# Designing an antibody Fv against a DUF488 domain-containing protein

Target sequence: MNVYTYQIAKWRKVRQKHIFPLDTTIKSGEELLAPTWNMVMGHKAGAITDEQYEDAYMDILSERYAAFPDYFEWLTELDKVALGCYCPAGKFCHRHILVKFLKEITEVNYLGEIE

Starting heavy (HC) and light (LC) chains, each numbered sequentially: VH: QVQLVQSGAEVKKPGSSVKVSCKASGGSFSNSAIGWVRQAPGQGLEWVGSVVLIRGKTNYARKFQGRVTITADKSSNIAYMELTSLRFEDTAVYYCARSKPYKTSKRFYSYFNGMDVWGQGTTVTVSS VL: QSALTQPPSASGSPGQSVTISCTGTYNGGEKLFFVSWYQQHAGKVPKLMIFEKNKRPSGVPDRFSGSKSGNTASLTVSGLQAEDEADYYCSSVRLKQKAWVFGGGTKLTVL

This is the structural model for those sequences.
Amino acid sequence: MNVYTYQIAKWRKVRQKHIFPLDTTIKSGEELLAPTWNMVMGHKAGAITDEQYEDAYMDILSERYAAFPDYFEWLTELDKVALGCYCPAGKFCHRHILVKFLKEITEVNYLGEIE
Amino acid sequence: QVQLVQSGAEVKKPGSSVKVSCKASGGSFSNSAIGWVRQAPGQGLEWVGSVVLIRGKTNYARKFQGRVTITADKSSNIAYMELTSLRFEDTAVYYCARSKPYKTSKRFYSYFNGMDVWGQGTTVTVSS
Amino acid sequence: QSALTQPPSASGSPGQSVTISCTGTYNGGEKLFFVSWYQQHAGKVPKLMIFEKNKRPSGVPDRFSGSKSGNTASLTVSGLQAEDEADYYCSSVRLKQKAWVFGGGTKLTVL
């Protein structure tokens, strides 16, 4: 599985490269890949650290993986995918944690941020 | 109250096969996973494999792949583990254990919630 | 060698707290998923004490607690009692293989 990350505003660059753009945001994206409102709000408020956020998000992803095997089978069969979020490149973001999770369930070649 | 009752102790020669049974009483397997875990004398716990009964899906530890077959019969509430090409190092107590489903949504369950009911164990001795 | 590392032994006096660690060591620190803890008294079958890192089955005293951070899980036994003397095993699930992995076990001695 060849995996990129991108900022959603740059979706045209993803399409131009013939990479499947995947929205991972809470409201408009893939629900099974999105973080929860509670963990996002807790992190923004300083109530949880980056490490606590990563642990919580990894646990939620593992629970969804066990519960929705057909979805993750479909996902892991994609050849080239770009994981999208609103966050600027280089900032702490759940899309980088999602790359780490995909490495726990399939062979992943992470090829970096698209612009 | 569910109990798991296993078949009796077995003495086998190297190169032979063993088939251990695990029967549920006081309840049903119907929504469970059945795992098989062994413990060699003086050693720790080692997972052999599991079957998810609703789907008939089996998973085996890599070291047993090709030598182990796990089956289950929902109608009789019996699960089986067969281990072939027995070696001296296969001497152990073999446990069956139930993994209770964890409901994650209305229709979906996880079977990774730990093994909450254990059989009494079946001693398999491999000796010439 | 086990992919989950536990200390081979731990000890405490009655009324004290003891913490047993469980660390994923495959590929330099494998993350743990669906962590469970089992108690096994000598000559007895294992008993599930903790599942999903920190949940207790019905009938397990609340002095048994679990936690997990990244590649390390912990079982804490507070208010240590003589009957807590047993072997303790952690387990995790390798998601790709859908395989259970057990730690090597920890012998807990109550002094």

All structures here are computer models, and the binding outcomes drawn from them are predictions rather than measurements.

## The contacts around target Tyr65

The first candidate changes HC Phe108 to Trp and LC Leu95 to Val. Phe108 packs on target Ala67 and Phe68, while Leu95 rests against target Ser62, Tyr65, Phe101 and Ile105 and makes a backbone hydrogen bond to Tyr65. Following these mutations, predicted binding is far weaker. No reliable complex emerges; valine may be too short, or tryptophan too bulky.

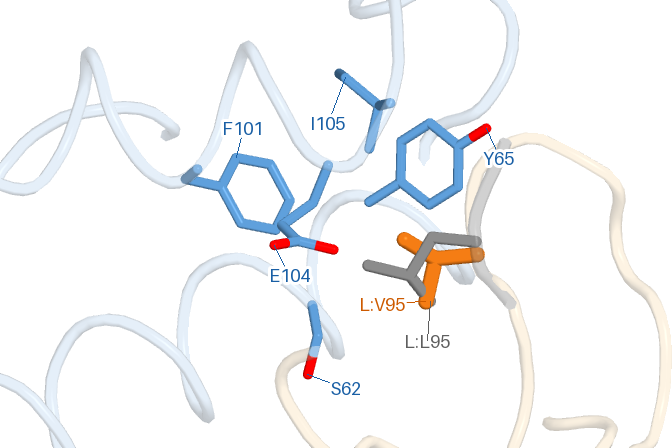
LC Leu95 to Val, overlaid on the parent pose near target Tyr65, Phe101 and Ile105, with the old side chain gray, the new one orange and target residues blue. Dashes in these pictures mark polar contacts in a single prediction; only those that persist from model to model count as bonds in the text.

Next come HC Ser110 to Ala, at a residue that only grazes target Ala66, and LC Leu95 to Ile, at the contact just described. Should both be made, recognition is expected to deteriorate sharply. The model cannot place this candidate with confidence. Isoleucine matches leucine in size but branches nearer the backbone, so shape may matter.

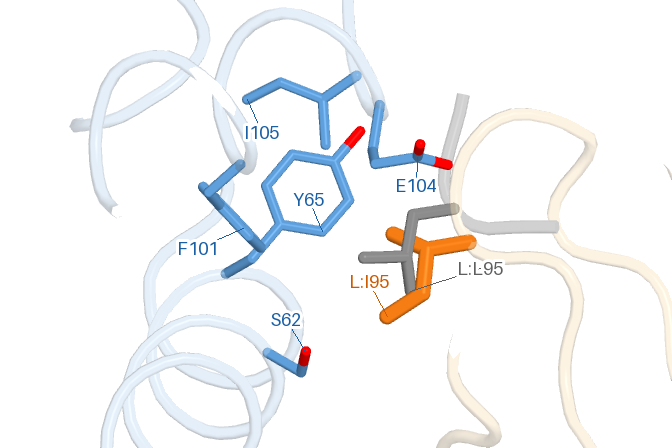
LC Leu95 to Ile beside target Ser62, Tyr65, Phe101 and Ile105.

Another candidate pairs LC Leu95 to Phe with LC Phe34 to Tyr, whose original ring lies on target Ser62, Glu63 and Ala66. The modeled interface is likely far worse than that of the parent sequence. Its arrangement is uncertain, but both mutations add bulk where space may be limited.

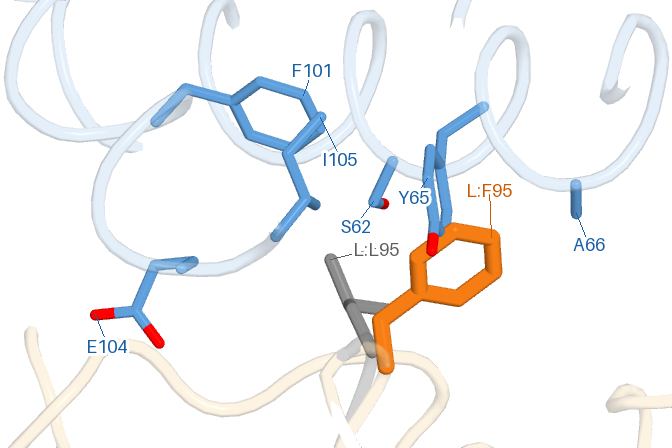
LC Leu95 to Phe, overlaid on the parent pose near target Tyr65, Phe101 and Ile105.

## The light chain beside target Ser62

Now LC Phe33, which packs on target Ser62 and Glu104, becomes His, and LC Glu52, close to the like-charged target Glu63, becomes Thr. Benchmarked against the parent sequence, this candidate ranks about equally for predicted binding, and the parent stays. His33 keeps the Ser62 contact and hydrogen-bonds to Glu104, which LC Glu30 and Lys31 also reach; Thr52 hardly meets Glu63. Relief of charge repulsion may offset poorer packing, or both mutations may be neutral.

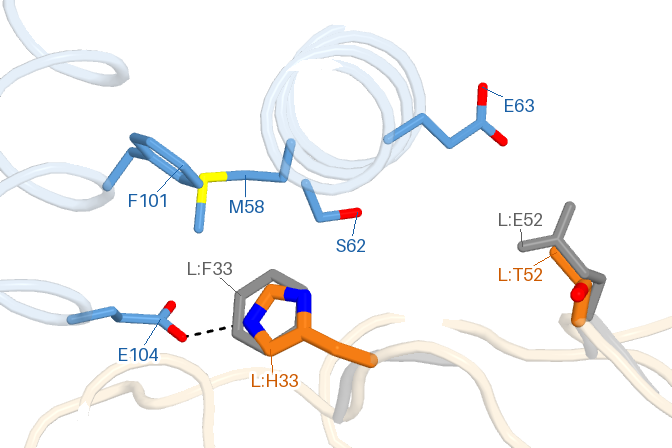
LC Phe33 to His and LC Glu52 to Thr near target Ser62, Glu63 and Glu104.

LC Phe33 to Leu and LC Phe34 to Tyr then alter both rings touching target Ser62. The resulting candidate is predicted to be a much looser binder. It has no dependable pose. Tyr34 has now appeared in two large losses, though never alone.

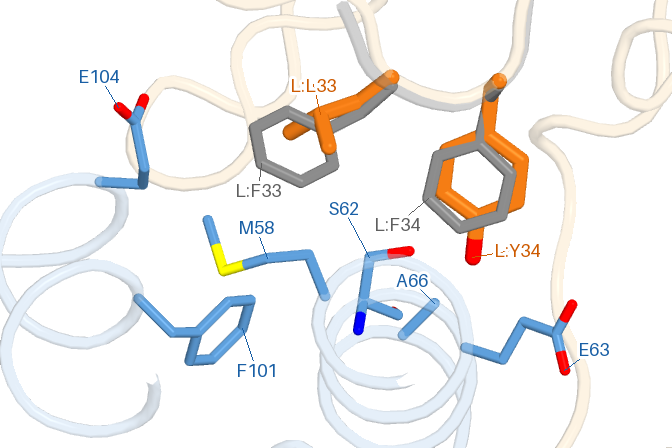
LC Phe33 to Leu and LC Phe34 to Tyr, overlaid on the parent pose near target Ser62, Glu63 and Glu104.

LC Phe33 to His returns, with LC Lys98 to Ala, which shortens a side chain lying against target Tyr65. With these mutations, the candidate is expected to bind more weakly. Its placement is unresolved. Because His33 was tolerated earlier, suspicion falls on losing Lys98, although Thr52 could have been compensating then.

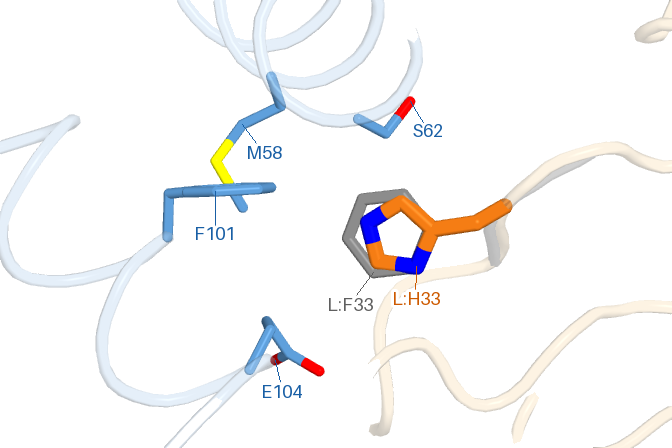
LC Phe33 to His, overlaid on the parent pose near target Ser62 and Glu104.

## The heavy-chain loop and its light-chain partners

The next candidate combines HC Phe108 to Leu, at the contact with target Ala67 and Phe68, and LC Leu95 to Ile, beside target Tyr65. If both are made, predicted recognition deteriorates greatly. Again no trustworthy complex forms. Ile95 has now fared badly with two different partners, making it the likelier cause.

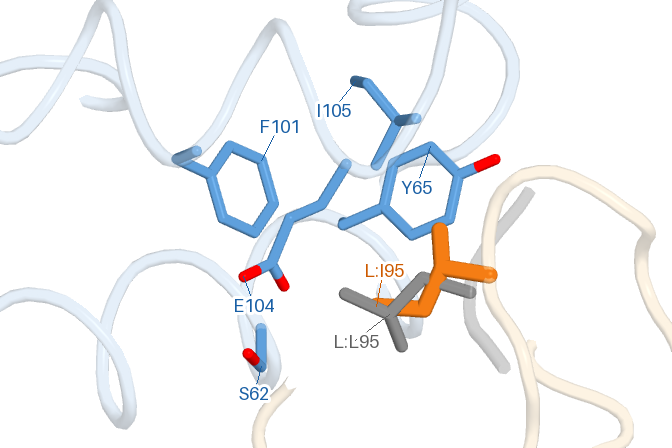
LC Leu95 to Ile near target Tyr65, Phe101 and Ile105.

HC Arg55 to Lys and HC Ser110 to Trp replace residues that merely brush target Pro69 and Ala66, respectively. This interface is predicted to be better than the parent's, and the candidate becomes the parent sequence. Trp110 packs on Ala66, Lys55 makes no lasting contact, and LC Lys98 gains a hydrogen bond to target Tyr65. A broad ring covering a small nonpolar residue plausibly helps, though the mutations are not tested separately.

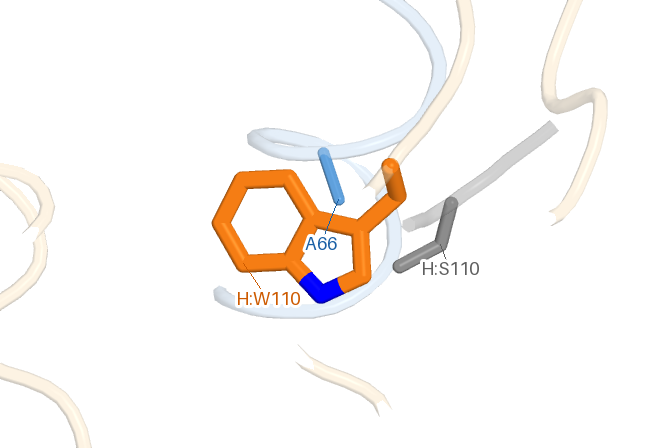
HC Ser110 to Trp beside target Ala66.

In this new parent, HC Phe108 rests on target Pro69 and Asp70, while LC Lys31 forms a salt bridge with target Glu54 and packs on Met58. The mutations are HC Phe108 to Leu and LC Lys31 to Tyr. Against the parent, the candidate ranks higher for predicted binding, and both are carried forward. Tyr31 hydrogen-bonds to Glu54 and packs on it and Met58, perhaps repaying the lost salt bridge. Leu108 scarcely reaches Pro69, HC Lys103 gains target Ala67, and HC Trp110 loses its packing on Ala66. Leu108's acceptance here strengthens the case against LC Ile95.

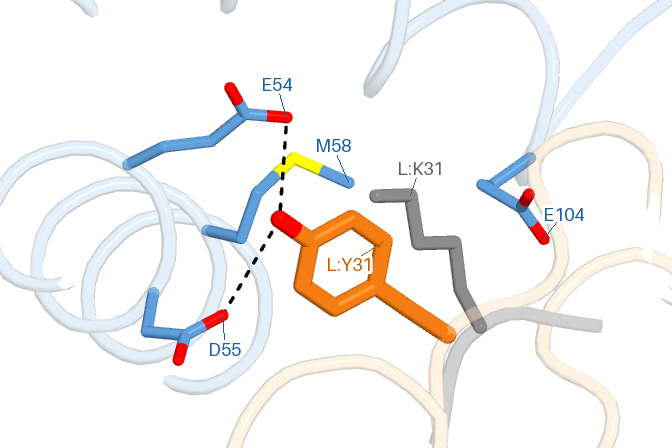
LC Lys31 to Tyr near target Glu54, Asp55 and Met58.

## The contacts around target Glu104

HC Tyr102 to Asp replaces a ring lying on target Glu63 and Ala66. With it, LC Lys96 to Pro replaces a residue that packs along target Glu104, Ile105 and Thr106, pairs backbones with Glu104 and forms a salt bridge to Glu107. The result is a far looser binder in the prediction. No pose is convincing. Aspartate may repel Glu63, while proline has neither a positive charge nor a backbone NH to donate.

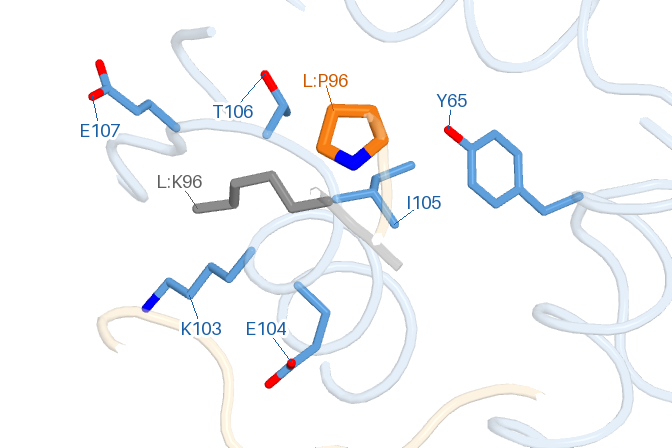
LC Lys96 to Pro beside target Glu104, Ile105, Thr106 and Glu107.

Next, HC Tyr109 to Phe alters a glancing contact with target Ala66 and Pro69, and LC Phe33 to Tyr alters a ring now packed on target Met58, Ser62, Phe101 and Glu104. After these mutations, modeled binding is much weaker. Phe109 skims Ala66 and Ala67, Tyr33 keeps only Ser62 and Glu104, and LC Lys98 loses its hydrogen bond to target Tyr65. The added hydroxyl may pull ring 33 off its nonpolar partners, though these shifts only partly explain so large a drop.

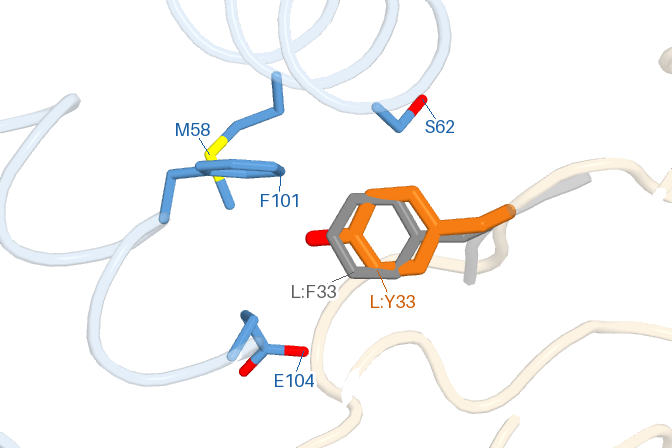
LC Phe33 to Tyr near target Met58, Ser62, Phe101 and Glu104.

LC Tyr31 to His and LC Phe33 to Ile change two rings that share target Met58, the first also bonding to Glu54. Should they be made, recognition is predicted to fall steeply. The complex cannot be modeled reliably. Histidine may fall short of Glu54, and isoleucine lacks a flat packing face.

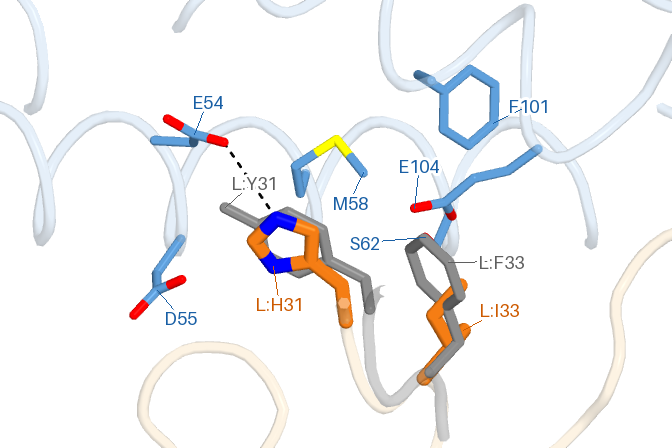
LC Tyr31 to His and LC Phe33 to Ile, overlaid near target Glu54, Met58 and Ser62.

HC Tyr102 to Leu and LC Lys96 to Thr revisit the contacts with target Glu63 and Glu107, respectively. The computed interface is likely far worse than the parent's. No clear pose results. This pair introduces neither an acid nor a proline, suggesting that losing the ring, the lysine or both is itself costly.

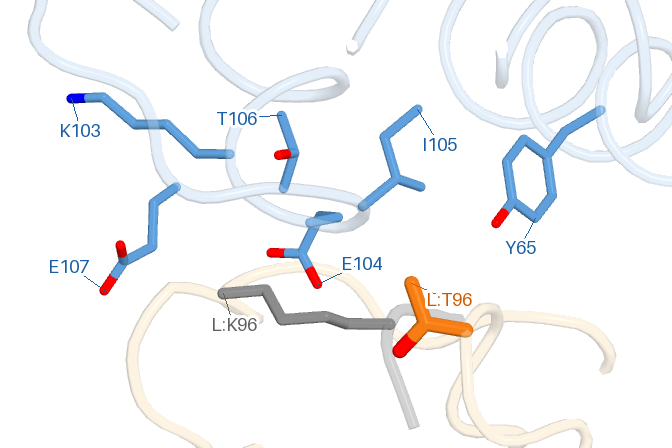
LC Lys96 to Thr beside target Glu104, Thr106 and Glu107.

## The light chain at target Glu54 and Ile105

HC Lys55 to Arg restores the starting residue where there is no steady contact, and LC Tyr31 to Arg replaces the ring against target Glu54 and Met58. Compared with the parent sequence, this candidate ranks higher for predicted binding and takes its place. Arg31 forms salt bridges with both Glu54 and Asp55 while still packing on Met58. LC Leu95 gains packing on target Ser62, whereas HC Lys103 leaves Ala67 and LC Phe33 leaves Phe101. Since Arg55 also makes no steady contact, the gain probably comes from Arg31's broad charged tip spanning two acids.

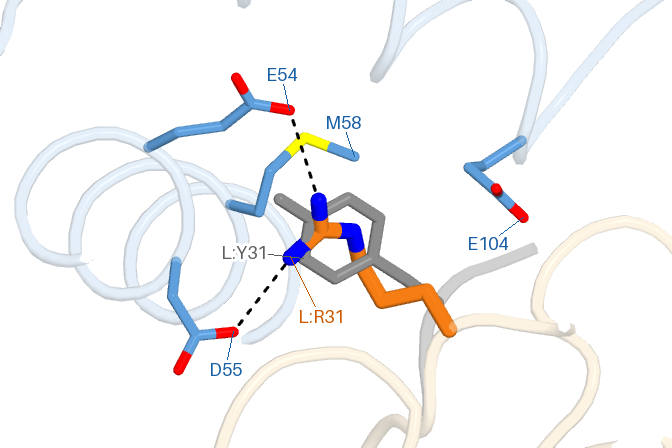
LC Tyr31 to Arg near target Glu54, Asp55 and Met58.

LC Leu95 to Tyr and LC Lys96 to Ser change neighbors that together cover target Tyr65, Phe101 and Glu104 through Glu107. This candidate is expected to be a much looser binder. Its pose is in doubt; tyrosine may crowd the site, and serine cannot keep the salt bridge.

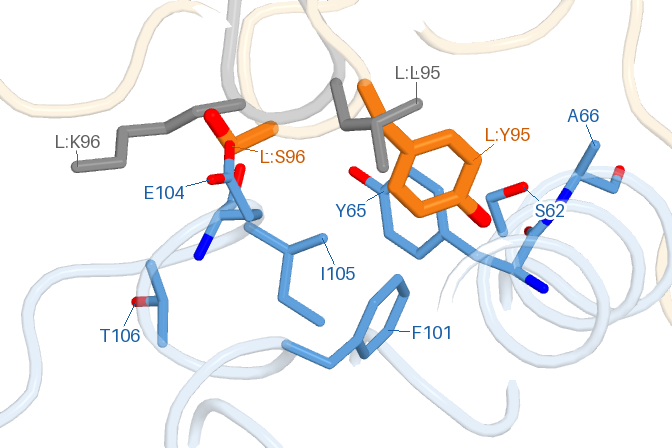
LC Leu95 to Tyr and LC Lys96 to Ser, overlaid on the parent pose near target Tyr65, Phe101 and Ile105.

## What this target wants from a binder

The best design carries HC Leu108, HC Trp110 and LC Arg31. It has a confidently modeled interface and far better predicted binding than the start.

Final sequence: VH: QVQLVQSGAEVKKPGSSVKVSCKASGGSFSNSAIGWVRQAPGQGLEWVGSVVLIRGKTNYARKFQGRVTITADKSSNIAYMELTSLRFEDTAVYYCARSKPYKTSKRLYWYFNGMDVWGQGTTVTVSS VL: QSALTQPPSASGSPGQSVTISCTGTYNGGERLFFVSWYQQHAGKVPKLMIFEKNKRPSGVPDRFSGSKSGNTASLTVSGLQAEDEADYYCSSVRLKQKAWVFGGGTKLTVL

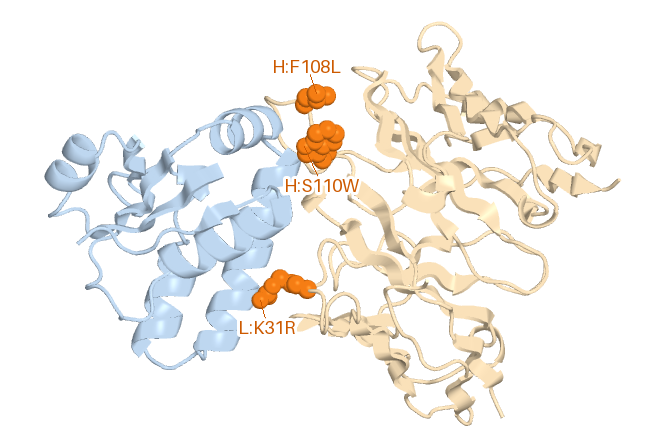
The final complex, with the target pale blue, the binder pale orange and side chains that differ from the start as orange spheres.

The predictions favor positive charges facing the target's acids: LC Arg31 at Glu54 and Asp55, LC Lys53 and Lys68 at Asp59, and LC Lys96 at Glu107. They favor leucine at LC 95, fitted against target Tyr65, Phe101 and Ile105, with LC Lys98 also holding Tyr65. Aromatic rings cover the target helix from Met58 to Ala66: LC Phe33 and Phe34, and HC Tyr102, Phe112 and Trp110, which in the final model packs on Ala66 and Pro69 and pairs backbones with Ala66. HC 55 and 108 appear more forgiving.

The predictions argue against resizing or rebranching LC Leu95, replacing LC Lys96, Lys98 or HC Tyr102, adding a hydroxyl to LC Phe33 or Phe34, and removing the ring at LC 33. Because mutations always come in pairs here, these lessons are inferences, firmest where one position gives the same outcome with several partners.